User: The target is the RNA-binding S4 domain-containing protein from Paracoccus.

Target sequence: MVETIRLDRWLCHARVFKTRSLAADRIAAGGIRVNGVPCRKPGQELRPGDVVTAAVPGGVRSLRMRAPGARRGPPAEARLLYDDLDAPAGDGAPAAPWPDEDED

Starting minibinder: QRRLVFKSMVPINGDYNLYTVYQEGNIFYLYDDPNGKSKAIALTEEEALKKMKEILSSADKKSKIDYKSFKRNYRRFRRYLRRLRRRRQ

In silico complex, binder last:
Amino acid sequence: MVETIRLDRWLCHARVFKTRSLAADRIAAGGIRVNGVPCRKPGQELRPGDVVTAAVPGGVRSLRMRAPGARRGPPAEARLLYDDLDAPAGDGAPAAPWPDEDED
Amino acid sequence: QRRLVFKSMVPINGDYNLYTVYQEGNIFYLYDDPNGKSKAIALTEEEALKKMKEILSSADKKSKIDYKSFKRNYRRFRRYLRRLRRRRQ
Repeated sequence: MVETIRLDRWLCHARVFKTRSLAADRIAAGGIRVNGVPCRKPGQELRPGDVVTAAVPGGVRSLRMRAPGARRGPPAEARLLYDDLDAPAGDGAPAAPWPDEDED
Repeated sequence: QRRLVFKSMVPINGDYNLYTVYQEGNIFYLYDDPNGKSKAIALTEEEALKKMKEILSSADKKSKIDYKSFKRNYRRFRRYLRRLRRRRQ
């Protein structure tokens, strides 16, 4: 019932990285964590509910996996594969950690 | 209530350390998480700024993109602290 997917492939499907190879390089370099723990294995299995934290050029992204996705689709399709844990919430949590919302 | 005021993965010696800072009142809680374990260090505003400067000095410049991202986050944090000082004056 629960579908799994390789970490490197999912990061590509979710459009965190442009290619699976770039995702694998980042993972091997140590810039990715799964459920808070550093992961250097591009083939690490992810399942729905897992939290991925990724160092990207714009900063850090923390994403909860919702689904593996069939492919690297357009951005709207990719956004369905995760919950963005750093995105502005309607209430309860601040929209950003800094009062100065500088452009990246 | 704790407010997230800093979050960055900092490249250090070919690796990445996750630093997160939460503020509650006048206390800043720094989470230094190099290996997936995290213990908070309670800091004053001045200590938090000093600690972030030390981390910036330690950051690996090999990945210019990652270094620039951290430096930008540090500058955002510093501006936030300056605003807090002005409001208290």

Expert: All the structures and outcomes discussed here are computed predictions, and none has been measured.

User: What does R3W+M9S do? The binder's R3 grazes target P94, A96 and P97, while its M9 nestles among target G31, R33, T53, A55 and V60.

Expert: The design ranks worse and has no reliable pose. Serine is probably too small and polar to replace methionine on that patch, though R3W may contribute. The starting design remains the parent.

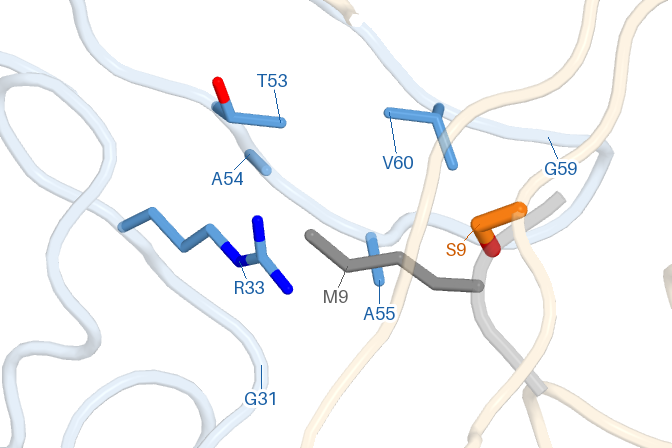
M9S near target G31, R33, T53, A55 and V60, with the old side chain gray, the new one orange and target residues blue. These views use one predicted model apiece and draw its polar contacts as dashes; the discussion ignores those that don't recur across predictions.

User: And F6V+R79M? F6 in the binder's first strand brushes target W98, and R79 in its second helix skims target D100 and D102.

Expert: The ranking holds level, so the parent stays. Neither new residue keeps a lasting hold on the target, and those faint contacts seem dispensable.

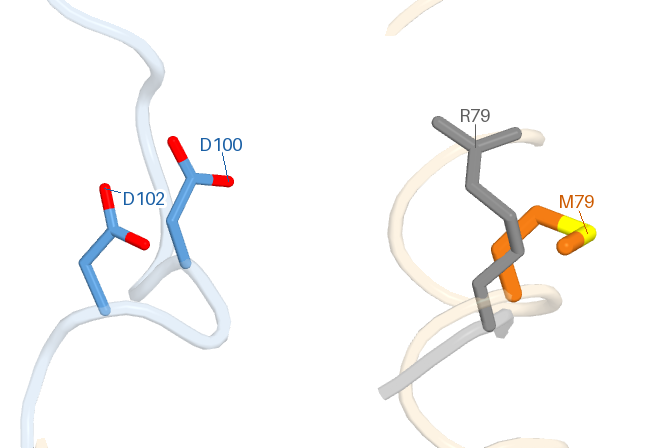
R79M with target D100 and D102.

User: Y16M alters the second strand, where the tyrosine hydrogen-bonds to target R26 and lies against target G30, G31 and A55. How does it fare?

Expert: It ranks better and becomes the parent. M16 keeps the glycine contacts, gives up the others and makes a backbone hydrogen bond with target R33. Elsewhere, binder L4 meets target D86, and binder V5 and F77 meet target W98. A flexible side chain may let the strand settle more comfortably than a rigid ring does.

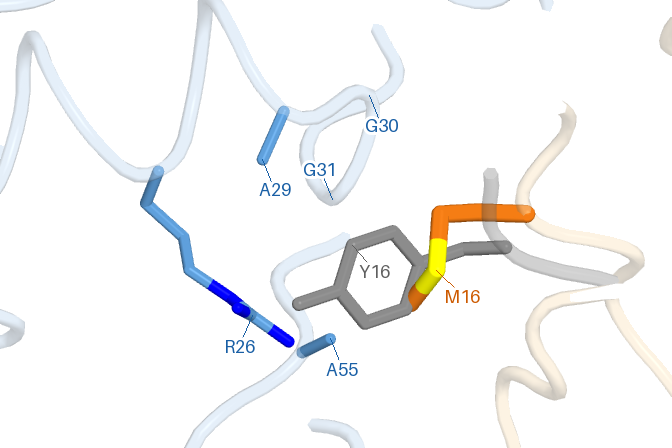
Y16M beside target R26, G30, G31 and A55.

User: In this parent, binder F6 rests on target W98. What about F6M?

Expert: There is no real change, and the parent stands. M6 has no consistent contact, while binder Y80 reaches target P97. As with valine, the ring appears optional here.

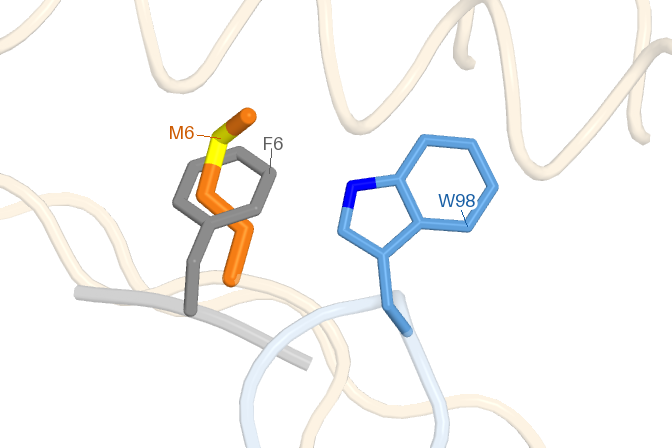
F6M with target W98.

User: Q1P changes the binder's first residue, which has no regular contact with the target. Does it matter?

Expert: The design ranks about the same and is not kept. Proline also stays clear of the target, and binder L4 loses target D86 at no evident cost.

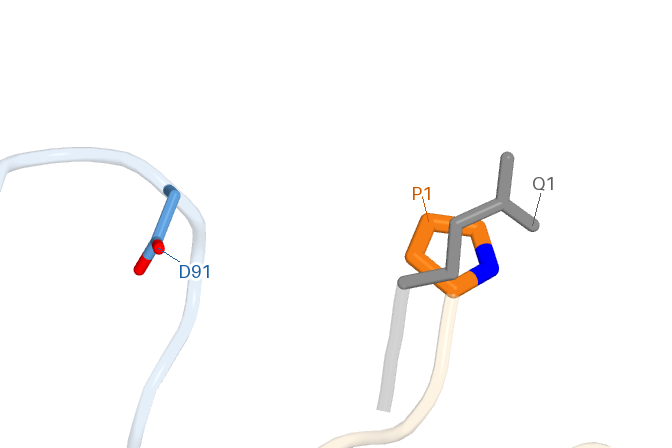
Q1P with target D91.

User: What happens with V5F, where the first-strand valine leans on target W98?

Expert: It ties with the parent, which stays. F5 touches target W98 and P99, but binder F77 and Y80 lose W98, so one contact may simply replace others.

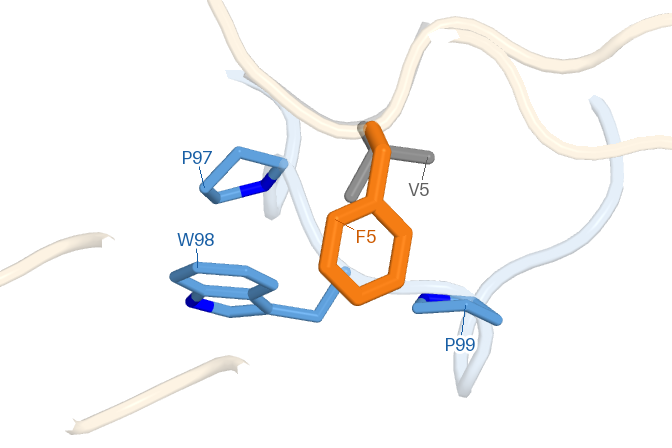
V5F near target P97, W98 and P99.

User: F77, in the second helix, also sits against target W98. How does F77S rank?

Expert: Far lower, with no dependable pose, so it is dropped. The lost contact hardly explains this, since V5F loses it harmlessly. The phenylalanine may instead support the binder's own fold in a way a small polar serine cannot.

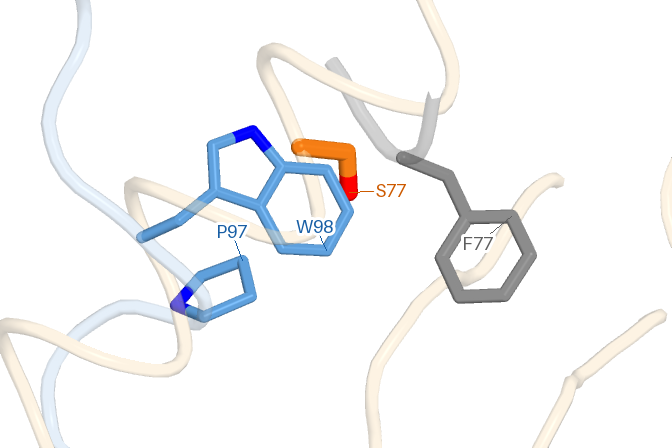
F77S laid onto the parent's pose, with target P97 and W98.

User: Further along that helix, R83 just reaches target P99. What does R83Y do?

Expert: It leaves the ranking much as it is, and the parent with it. Y83 finds no stable partner, and binder F77 again loses target W98 without penalty.

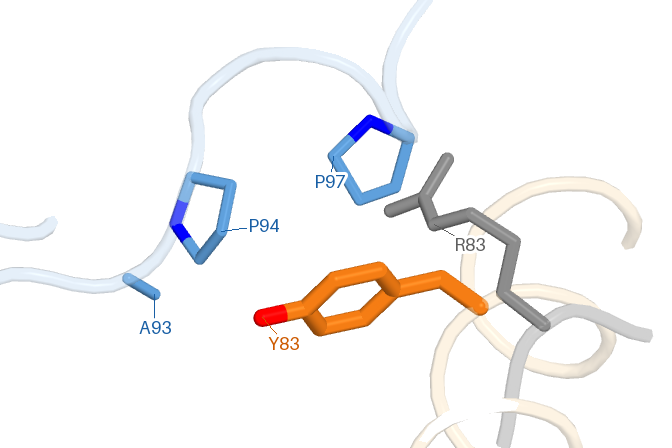
R83Y with the old binder laid onto the new pose, near target A93, P94 and P97.

User: What if the valine against target W98 grows only a little, as in V5I?

Expert: The result is a draw, and valine stays. I5 touches target P97 as well as W98, but extra nonpolar contact with this loop seems to earn little.

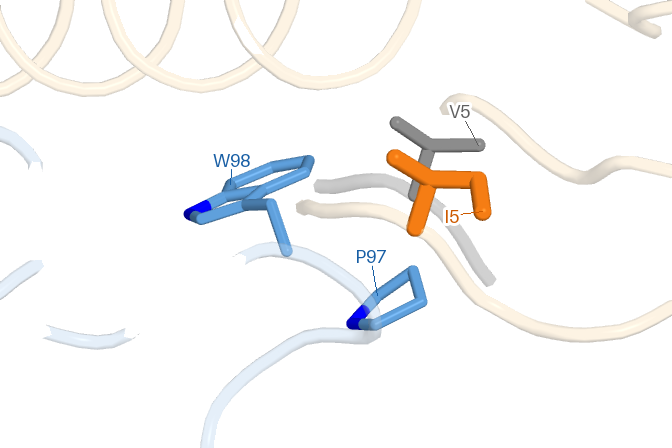
V5I with target P97 and W98.

User: Binder K7 lies along target V60, hydrogen-bonds to target S62 and forms a salt bridge with target D86. What about K7V?

Expert: That is a large predicted loss, with no reliable pose, and K7 stays. Lysine offers a long nonpolar stem and a charged tip. Valine lacks both the reach and the charge, which probably removes an anchor.

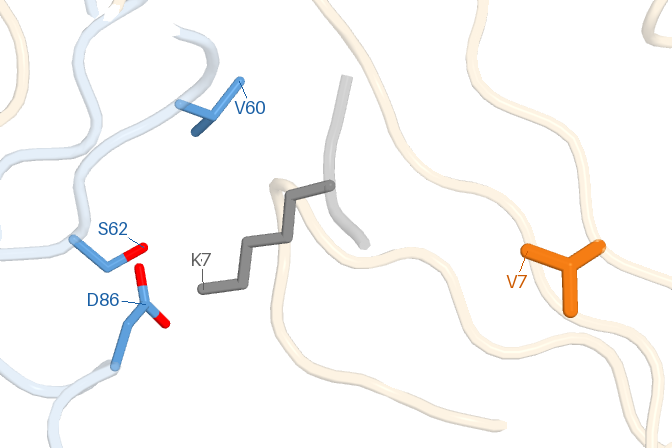
K7V laid onto the parent's pose, with target V60, S62 and D86.

User: And D33M+D66W? The binder's loop residue D33 makes a backbone hydrogen bond and a salt bridge with target R33, and its helical D66 pairs with target R26.

Expert: The design ranks far worse, loses its defined pose and is discarded. Both mutations remove a negative charge facing an arginine, a plausible cause, but their shares cannot be separated.

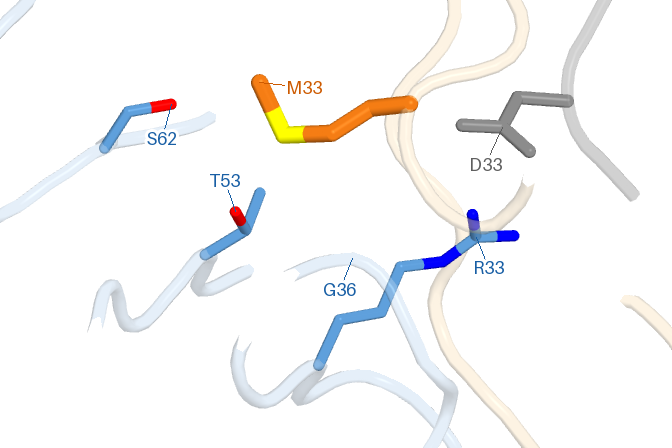
D33M laid onto the parent's pose, with target R33, G36, T53 and S62.

User: V5T puts a polar group where valine meets target W98. What follows?

Expert: No clear gain or loss, so the parent continues. T5 has no persistent contact, binder M9 loses target T53, and binder I65 loses target P57. Position 5 appears tolerant of both size and polarity.

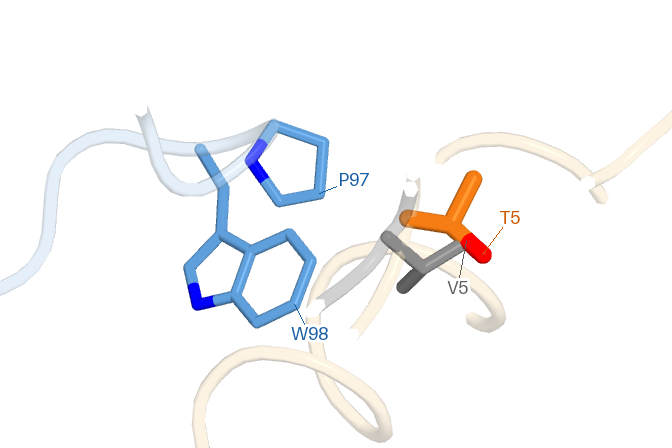
V5T with target P97 and W98.

User: How does M9Y do, given the methionine's contacts with target G31, R33, T53, A55 and V60?

Expert: It falls far below the parent and is set aside, with no trustworthy pose. Taken with the serine design, this suggests that the patch needs a flexible nonpolar chain, with tyrosine too bulky and serine too small.

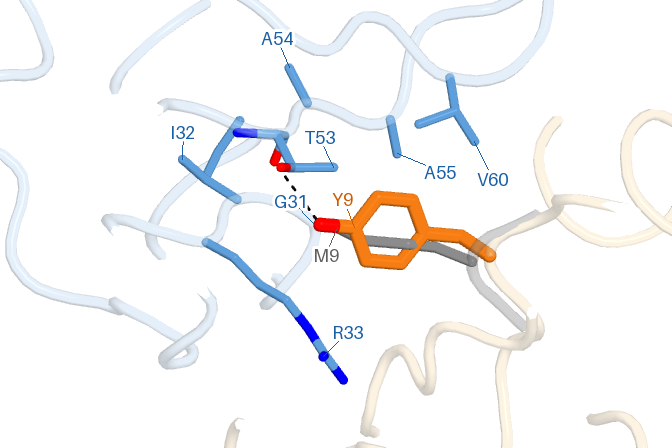
M9Y among target G31, R33, T53, A55 and V60.

User: Next is R2H+D66E. Binder R2 has no settled contact, and binder D66 forms the salt bridge with target R26.

Expert: This ranks far lower, without a dependable pose, and the parent stays. Glutamate keeps the charge, so aspartate's shorter reach may matter. That would also fit the D66W design, but neither isolates position 66.

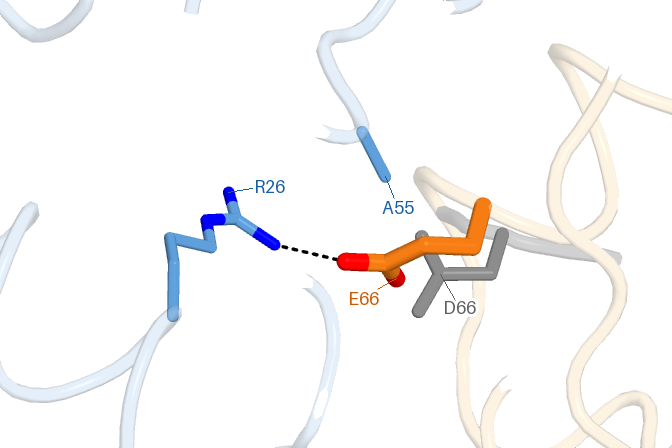
D66E with target R26 and A55.

User: What about V10A+I65Y? Binder V10 makes no sustained contact, and I65 in the second helix touches target P57.

Expert: The pair brings a predicted gain and becomes the parent. The pose shifts, and Y65 lies against both target R26 and P57, while A10 remains out of contact. Binder K7 gains a backbone-to-backbone hydrogen bond with target V60, and binder S69 bonds to the backbone of target V56. Binder V5 loses target W98, and binder M9 loses target T53. An aromatic ring suits arginine and proline neighbours, but V10A could also help the shift.

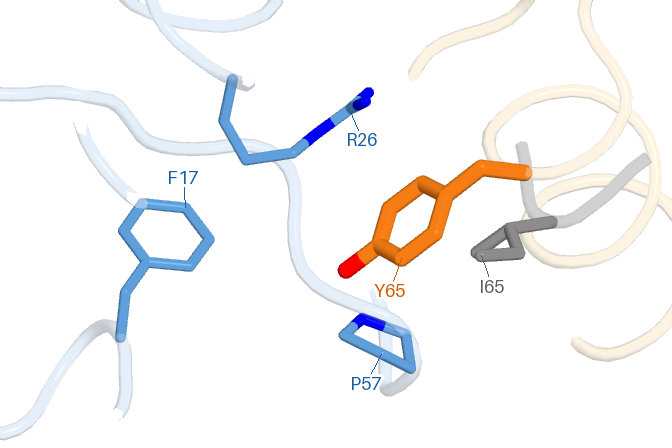
I65Y with target F17, R26 and P57.

User: S8, in the first strand, only brushes target G59 and V60. What does S8Q do?

Expert: It ranks far higher and takes over as the parent. Q8 hydrogen-bonds to the backbone of target V56 and rests against target G59. Binder R72 now meets target P57, and binder R76 bonds to the backbone of target G58, while binder S69 gives up its bonds to the target's V56 and P57 backbone. Glutamine's longer amide probably reaches a backbone group that serine cannot from this position.

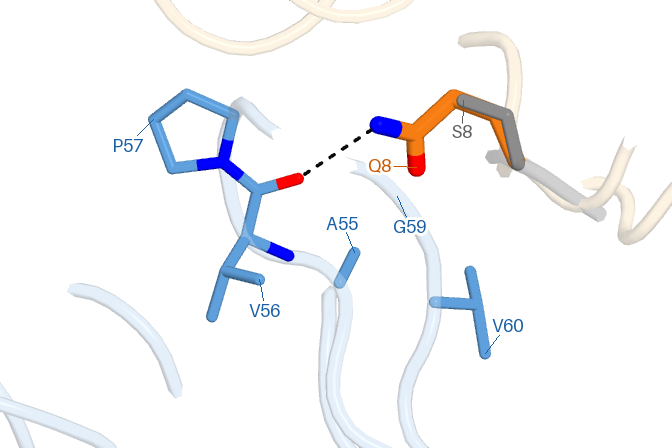
S8Q beside target A55, V56, P57, G59 and V60.

User: And N17H+R72Y? Binder N17 grazes target R33, and binder R72 lies against target P57.

Expert: A large predicted loss leaves the parent in place. No reliable pose emerges. Either new ring might crowd the interface, but the contacts do not single out a cause.

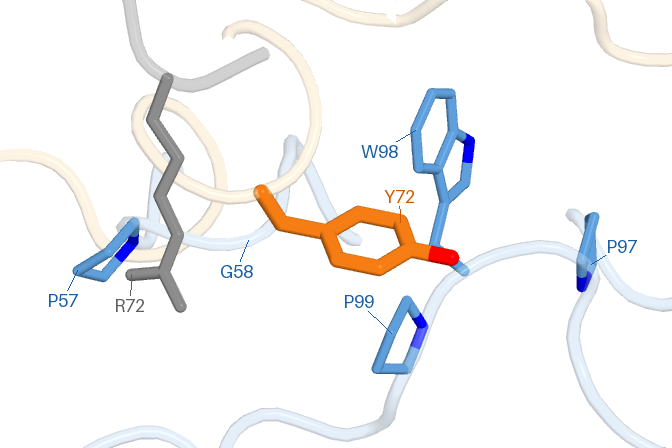
R72Y laid onto the parent's pose, with target P57, G58, P97, W98 and P99.

User: How does L18V+N73M fare? Binder L18 touches target V60, and binder N73 hydrogen-bonds to the backbone of target P57.

Expert: It ranks far worse and is not kept. V18 only skims target R33, and M73 rests on target W98. Binder R72 loses target P57, and binder R76 loses its bond to target G58. Methionine cannot replace the amide's hydrogen bond and valine is shorter than leucine, so either could be responsible.

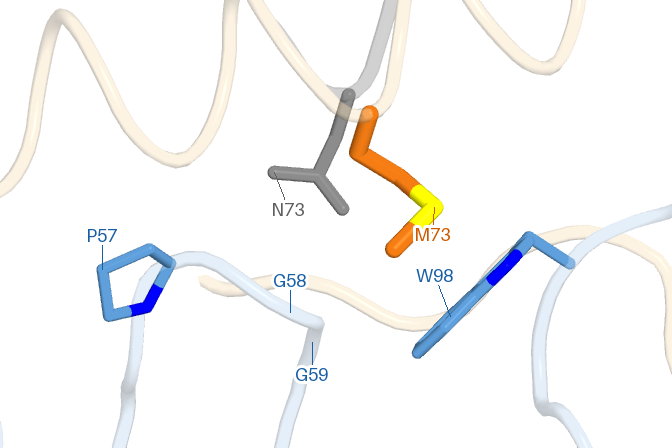
N73M with target P57, G58, G59 and W98.

User: What about Q8F+N73R? Binder Q8 bonds to the target's V56 backbone and touches its G59, while binder N73 bonds to its P57 backbone.

Expert: The design ranks far below the parent and is dropped. F8 merely brushes target V60, while R73 bonds to the target's G58 backbone and lies against G58 and G59. Binder Y80 gains target P97, but binder R72 loses target P57, and binder K7 loses its backbone bond to target V60 and its packing against target D86. Removing both amides likely unsettles the fit around this loop, though neither mutation is isolated.

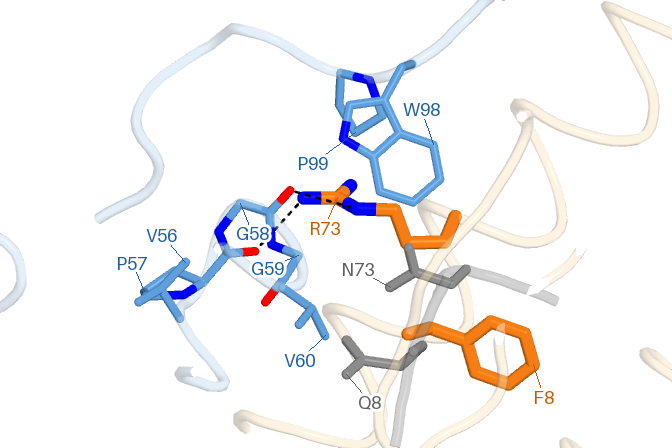
Q8F+N73R with target V56, P57, G58, G59, V60 and W98.

User: Which design is best overall, and what does this target want?

Expert: The best carries S8Q+V10A+Y16M+I65Y. It ranks far better than the start, and its interface is predicted with confidence.

Final sequence: QRRLVFKQMAPINGDMNLYTVYQEGNIFYLYDDPNGKSKAIALTEEEALKKMKEILSSADKKSKYDYKSFKRNYRRFRRYLRRLRRRRQ

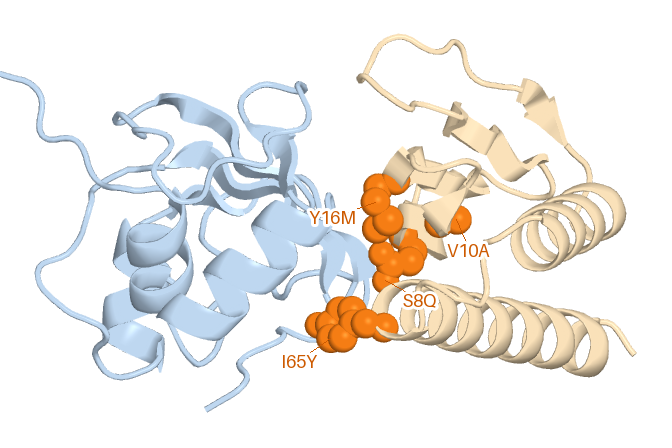
The final complex, with the target pale blue, the binder pale orange and side chains that differ from the start as orange spheres.

The predictions favor an interface built on binder positions 7 to 9: lysine reaching target S62 and D86, glutamine bonding to the target's V56 backbone, and methionine covering target G31, R33, A55 and V60. They also prefer methionine to tyrosine at binder position 16, against the target's glycines.

Evidence from paired mutations is less certain. It favors binder Y65 against target R26 and P57, alongside A10. It also supports keeping binder D66 opposite target R26, D33 near target R33, L18 against target V60, and R72 and N73 at target P57.

The predictions argue against a short, uncharged side chain at binder position 7, a bulky ring at 9 and serine in place of F77. Changes at binder positions 1, 5, 6, 79 and 83 make little difference, so the favored contacts are hydrogen bonds and close packing around target V56 to S62, more than extra bulk near target W98.